Engineer: The target is a lipocalin-like domain-containing protein from Hymenobacter.

Target sequence: MTDLTSLYDVNLPALAATQLLGPWRIVQLRAAPAAEPLWGEATHLHLDADTLRLQSNDSPPLSGTWHLQRHAQLGQPFLVLHLPDGSAQALITRLRRSPDGSVRQMVLYFQSGLELQLTHP

Starting minibinder sequence: HRRRFFSGEDEALLAALRRIMAVIKRALKRAIRRDYRMREEEEGEASEEEREETRRQIARNWRLMMEVSEIYNRVLAR

A model of the two together, with the target as the first chain:
Amino acid sequence: MTDLTSLYDVNLPALAATQLLGPWRIVQLRAAPAAEPLWGEATHLHLDADTLRLQSNDSPPLSGTWHLQRHAQLGQPFLVLHLPDGSAQALITRLRRSPDGSVRQMVLYFQSGLELQLTHP
Amino acid sequence: HRRRFFSGEDEALLAALRRIMAVIKRALKRAIRRDYRMREEEEGEASEEEREETRRQIARNWRLMMEVSEIYNRVLAR
């Protein structure tokens, strides 16, 4: 059980990539139309310095790369993910954390329309 | 001294693109704020149609921003 009563919003324009490291559990997926079978089985997204692993229930994990990208006109950072089946971009619309950083929550919106809610741990 | 030369047509195009991006950015921010409100409220208050519309607006507007900004950056680099 994650205690969310003390979570604070992170200032996304000033976000550092190191604040996204670690395992992220996918707690909610709201589907885009039909095009996202990879993410539909996913349970965890593990972010290391520039590598990622996507862990799924009944499939071998997939490995790839990621980086945080800023965009002057957009005003918010987004993730660029490179996976075996192609690249994806996901806008970070919210990141919250506990004061000590032990609990984190993130919302991602993919250009495909896929929405993910993720927590650490 | 940076050498930047823009024709009157290029200056007008850049200005129009900035205005378009400002409109898109405001729409995106409104949709993100709606999403925040829906997550803070009880899940049963917003319909699934409203949630899906908000998701579509977020996805559509940030795709459009990326497309328009690409055009803007190409004109700027000329």

Analyst: All the structures and outcomes here are computed predictions, untested by experiment.

Engineer: Is the binder's Y36V mutant going to bind the target worse?

Analyst: No, it is predicted to bind about equally. Y36, on helix 1, hydrogen-bonds to the backbone of target T93 and rests against target R94. Valine keeps only the R94 contact, which suggests the hydrogen bond is dispensable. The starting design remains the running best.

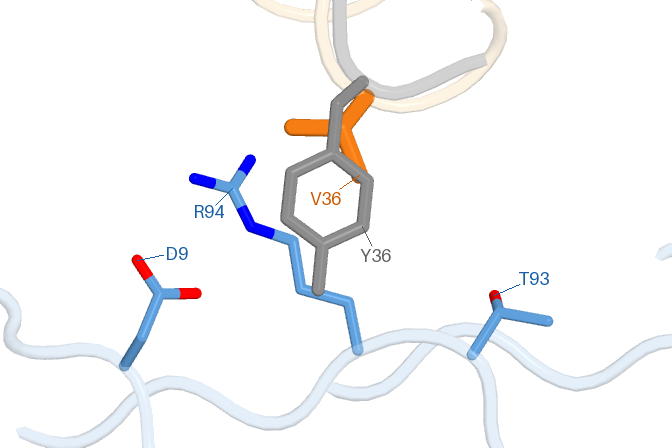
Y36V near target D9, T93 and R94, with the old side chain gray, the new one orange and target residues blue. The close-ups each come from a single predicted structure, whose polar contacts are dashed; the description keeps to bonds found in a majority of the models.

Engineer: Is I58D favourable or unfavourable for binding?

Analyst: Strongly unfavourable in the predictions. I58, on helix 2, lies against target Y109, and with aspartate the binder has no reliable placement. A likely reason is that a charged group is costly to strip of water and a poor replacement for hydrocarbon beside an aromatic ring.

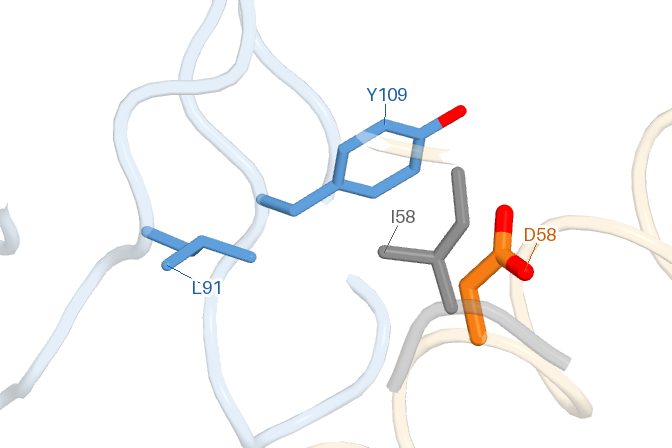
I58D with target L91 and Y109.

Engineer: Would N73S bind less well than the running best?

Analyst: No, it is expected to bind about as well. Neither asparagine nor serine at this helix 2 position makes a lasting contact with the target. A salt bridge from binder E40 to target R96 disappears without evident cost. N73 stays.

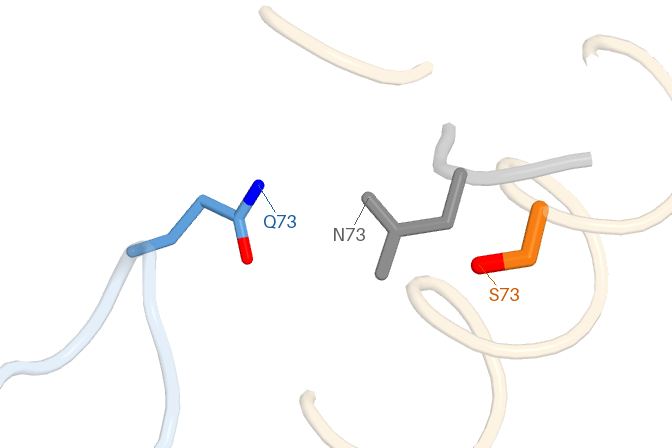
Binder substitution N73S with target Q73.

Engineer: How does N73Q compare with the running best?

Analyst: Its predicted binding is much the same. Glutamine extends the amide by one carbon but still finds no steady partner, so the position appears to contribute little. The substitution is not kept.

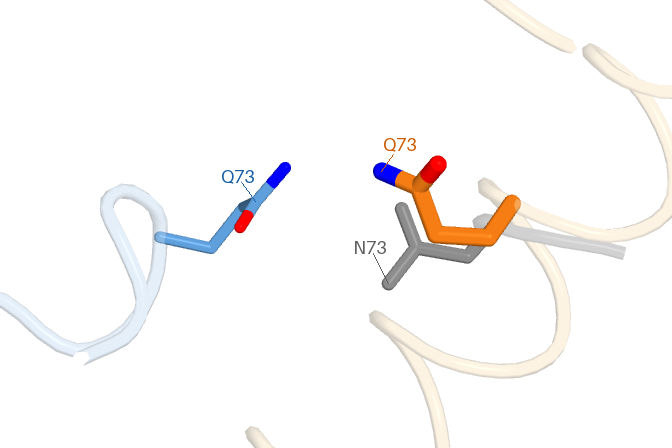
Binder substitution N73Q with target Q73.

Engineer: Suppose someone swaps in I58Y. Is that an upgrade?

Analyst: No, a large predicted downgrade. Where isoleucine fits against target Y109, tyrosine leaves the complex without a dependable arrangement. The ring may be too bulky for the space. Together with aspartate, this suggests that both size and polarity matter here.

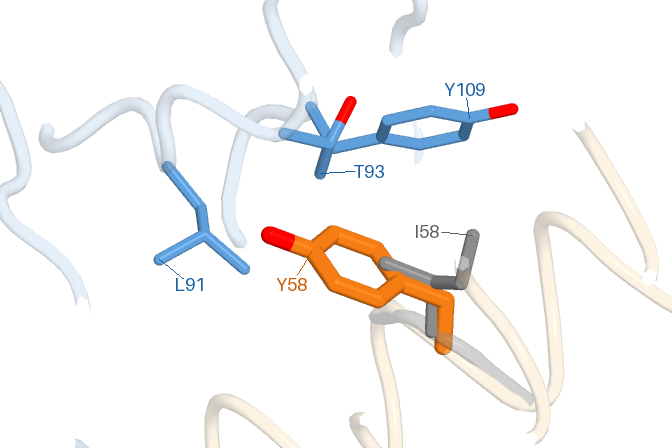
I58Y laid onto the earlier design's pose, with target L91, T93 and Y109.

Engineer: Can I order W62T without worrying about losing binding?

Analyst: No, predicted binding drops sharply. W62, on helix 2, nestles among target L74, F78, Q89, A90, L91, F110 and Q111, and hydrogen-bonds to the backbone of target Y109. Threonine touches only L91 and Y109. It is probably far too small to cover the surface that the indole ring does.

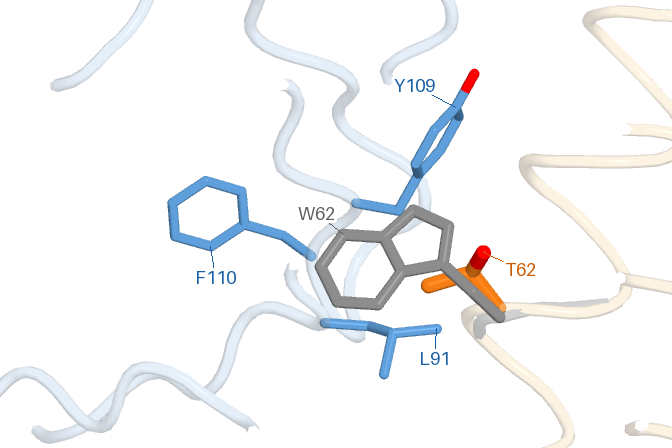
W62T with target L91, Y109 and F110, the old binder laid onto the new pose.

Engineer: Is Y36A going to bind worse?

Analyst: No, about equally, by prediction. Like valine, alanine gives up the bond to the target's T93 backbone and still touches target R94. The aromatic ring seems unnecessary, but with no gain from removing it, Y36 stays.

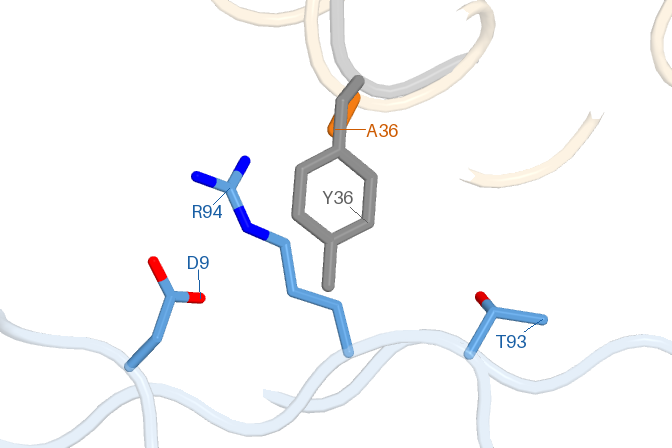
Y36A with target D9, T93 and R94.

Engineer: Is D35N favourable or unfavourable?

Analyst: Very unfavourable, as modelled. D35, on helix 1, touches and hydrogen-bonds to target Y109, despite lying near the negative charge of target E115. Asparagine bonds to E115 instead, while binder R39 loses its bond to Y109 and binder R55 its salt bridge to E115. The aspartate may organize this polar network, a role worth more than relief from the repulsion.

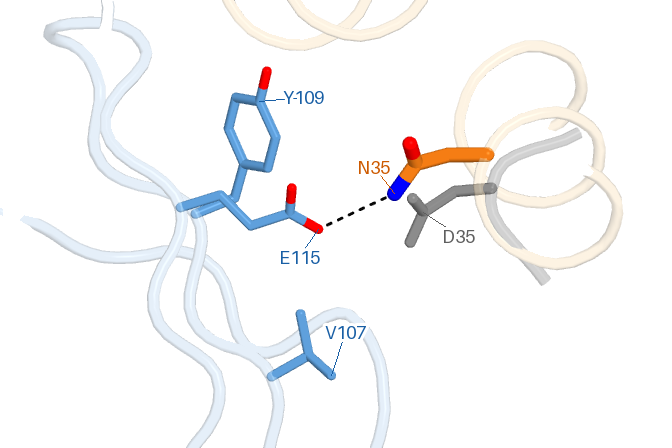
D35N with target V107, Y109 and E115.

Engineer: Would R39F bind less well than the running best?

Analyst: Yes, far less well in the predictions. R39, on helix 1, leans on target V107, hydrogen-bonds to target Y109 and Q117, and forms a salt bridge with target E115. Phenylalanine can supply none of those polar links, which plausibly explains why no trustworthy pose emerges.

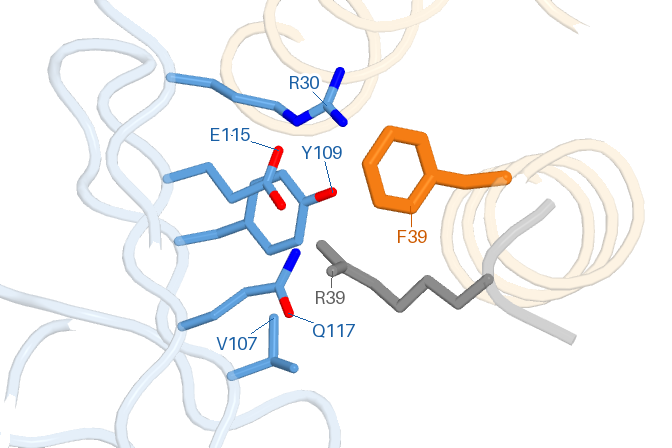
R39F laid onto the earlier design's pose, with target R30, V107, Y109, E115 and Q117.

Engineer: How does R63S bind compared with the running best?

Analyst: Modelled binding is about level. R63, on helix 2, lies along target Q111 and hydrogen-bonds to its backbone, whereas serine only grazes it. Those contacts may be worth little, or a new one between binder K25 and target Q73 may compensate. The starting design is still the running best.

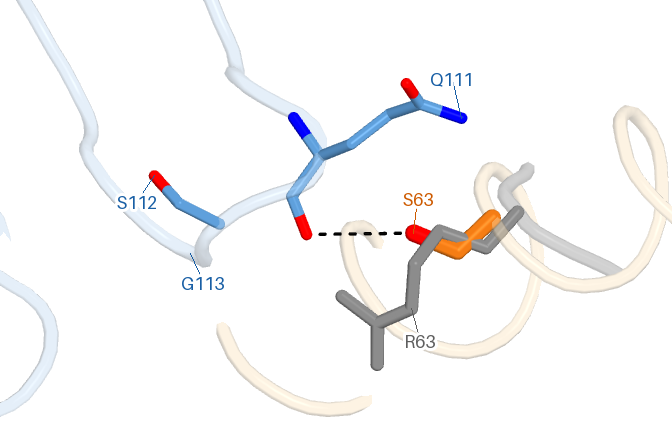
R63S with target Q111, S112 and G113.

Engineer: Would swapping in E48I be an upgrade?

Analyst: Yes, a predicted upgrade, and it becomes the running best. E48, on helix 2, forms a salt bridge with target R30, while isoleucine has no stable target contact, so the local change doesn't explain the gain. Elsewhere, binder R55 loses both its repulsive approach to R30 and its salt bridge with target E115, and bonds to the backbone of target G113. Binder K29 also bonds to target Q76. The benefit may come from this rearrangement.

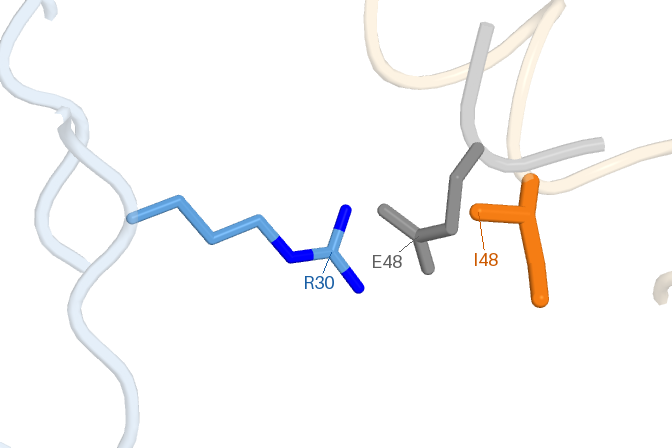
E48I with target R30.

Engineer: Can I add R55I to that design without losing binding?

Analyst: No, binding is expected to drop. On helix 2, isoleucine keeps the arginine's contacts with target R30, Y109 and E115, but cannot hydrogen-bond to the target's G113 backbone. Binder R39 also loses its bond to Y109. Packing alone seems insufficient here.

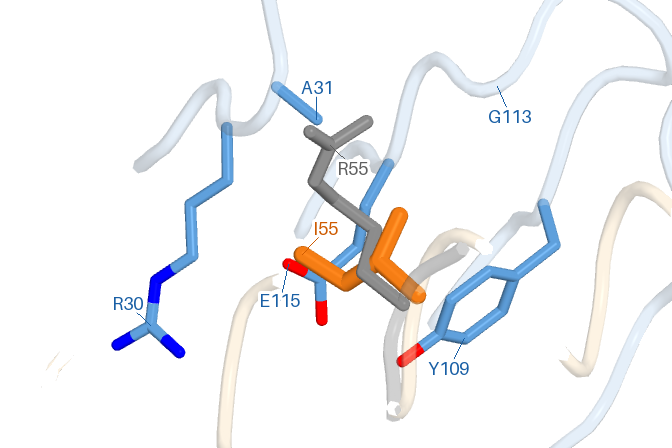
R55I with target R30, A31, Y109, G113 and E115.

Engineer: Is D35Y going to bind worse?

Analyst: Yes, much worse, as computed. Tyrosine abandons the aspartate's contacts with target Y109 to touch and hydrogen-bond to target E115, and the bond from binder R39 to Y109 goes too. Asparagine makes a similar switch despite its smaller size, pointing to the missing carboxylate as the shared problem.

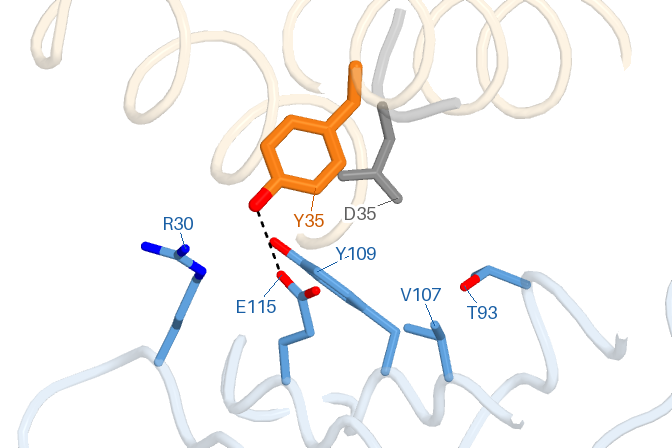
D35Y with target R30, T93, V107, Y109 and E115.

Engineer: Would you call M21H favourable or unfavourable?

Analyst: Unfavourable for predicted binding. Methionine and histidine at this helix 1 position both sit against target Q73, and binder K29 gains a contact with target L74. The contacts offer no clear explanation for the decline.

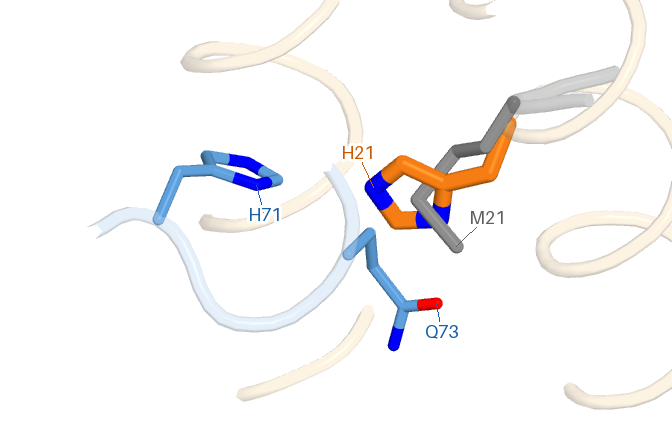
M21H with target H71 and Q73.

Engineer: Would K25D bind less well than the running best?

Analyst: Yes, the prediction is weaker binding. K25, on helix 1, rests on target L74, while aspartate merely brushes target Q73, L74 and G75. Binder L28 loses touch with L74, and binder K29 loses its bond to target Q76. Lysine's long hydrocarbon stem probably suits the leucine better than a short, charged side chain does.

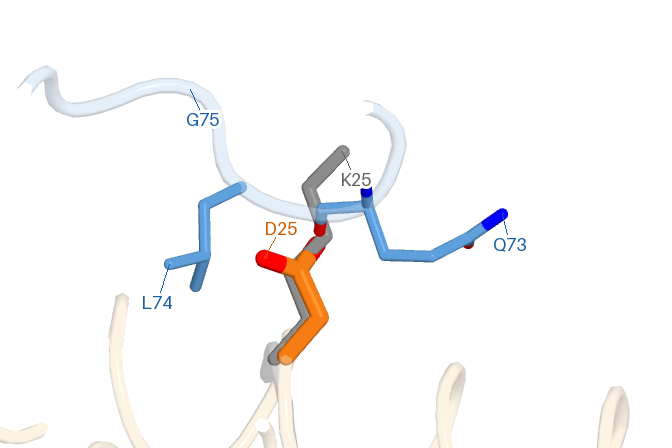
K25D with target Q73, L74 and G75.

Engineer: How does I58V compare with the running best?

Analyst: It is predicted to bind more tightly, and joins E48I in the running best. Valine preserves the contact with target Y109, and neighbouring binder A59 now meets target G113. Unlike aspartate or tyrosine, valine is both compact and nonpolar. Being one carbon smaller than isoleucine, it may let helix 2 settle closer.

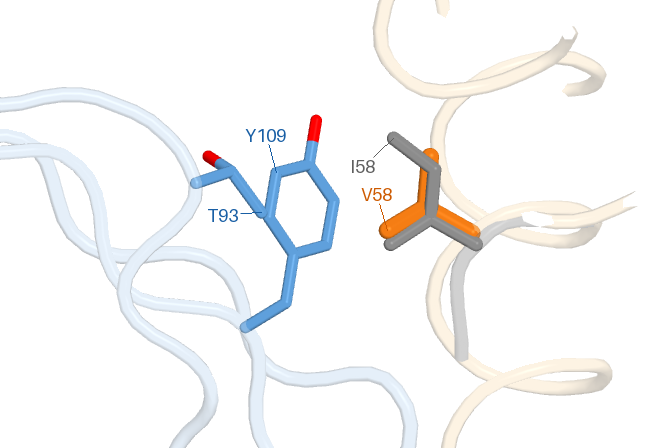
I58V with target T93 and Y109.

Engineer: Suppose I32S goes in. Is that an upgrade?

Analyst: No, a severe downgrade in the modelling. I32, on helix 1, sits against target T93. With serine the binder adopts a different pose, in which that residue bonds to the backbone of target Q111 and touches target S112. The nonpolar side chain apparently helps hold the original arrangement.

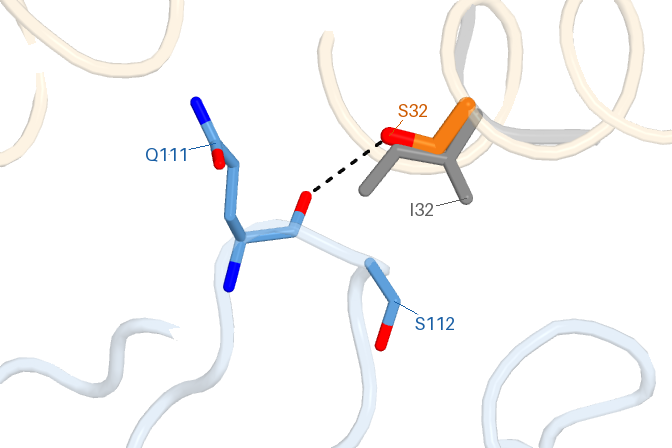
I32S with target Q111 and S112, the old binder laid onto the new pose.

Engineer: Can I order R55M and count on keeping binding?

Analyst: No, computed binding falls steeply. Methionine matches the arginine's contacts with target R30, A31, Y109 and E115 but lacks its bond to the target's G113 backbone. Binder A59 leaves G113, and binder R39 and W62 lose bonds to target Y109 and the target's Q89 backbone, respectively. As with isoleucine, the missing piece seems to be arginine's polar tip.

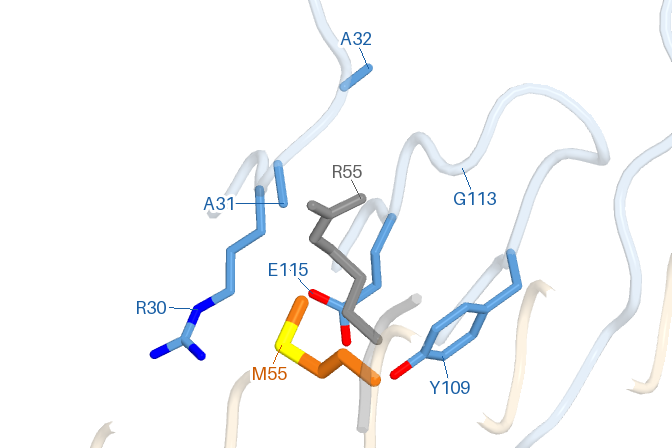
R55M with target R30, A31, A32, Y109, G113 and E115.

Engineer: Is E52K going to bind worse?

Analyst: Yes, it is predicted to be far worse. E52, on helix 2, only skims target R30, and lysine makes no lasting contact. However, binder R55 trades its bond to target G113 for a salt bridge with target E115 and sits near R30's positive charge again, while binder R39 loses its bond to target Y109. Reversing the charge may unsettle an area already crowded with arginines.

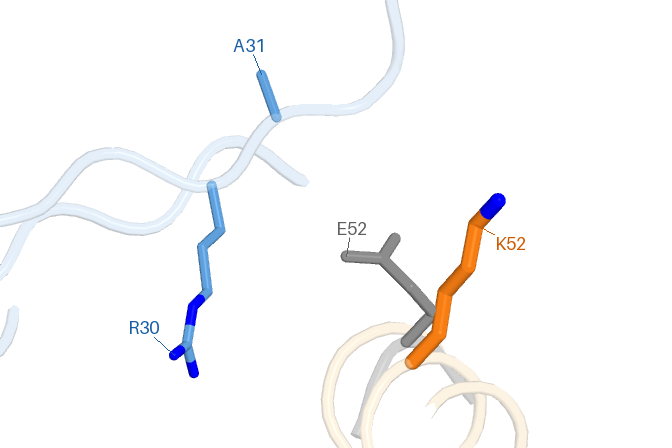
E52K with target R30 and A31.

Engineer: Which design comes out best overall?

Analyst: E48I/I58V, which is predicted to bind better than the start and has a confidently modelled interface.

Final sequence: HRRRFFSGEDEALLAALRRIMAVIKRALKRAIRRDYRMREEEEGEASIEEREETRRQVARNWRLMMEVSEIYNRVLAR

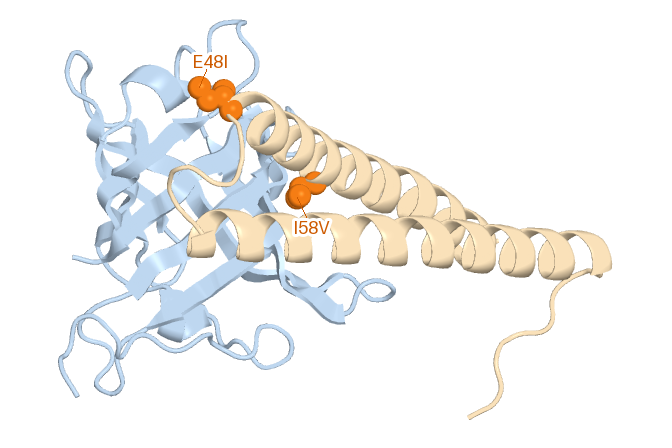
The final complex, with the target pale blue, the binder pale orange and the E48I/I58V side chains as orange spheres.

Engineer: What does this target want from a binder?

Analyst: The predictions favour a well-fitted nonpolar core. That means tryptophan at binder position 62 across target L74, F78 and L91, a compact hydrophobic residue at 58 against target Y109, with valine the best of those tried, and isoleucine at 32 against target T93.

Beside that core, they favour a polar network: binder D35 and R39 both bonded to target Y109, R39 also reaching target E115 and Q117, and binder R55 bonded to the target's G113 backbone. Loss of the bond between R39 and Y109 recurs among mutants with weaker predicted binding. They also favour keeping binder M21, K25 and E52, and isoleucine over glutamate at 48, probably for indirect reasons. Binder positions 36, 63 and 73 tolerate the substitutions tried.

The changes they disfavour in the binder are small polar residues at 32 or 62, an acid or a bulky ring at 58, loss of the carboxylate at 35, nonpolar replacements at 39 or 55, and charge reversal at 25 or 52.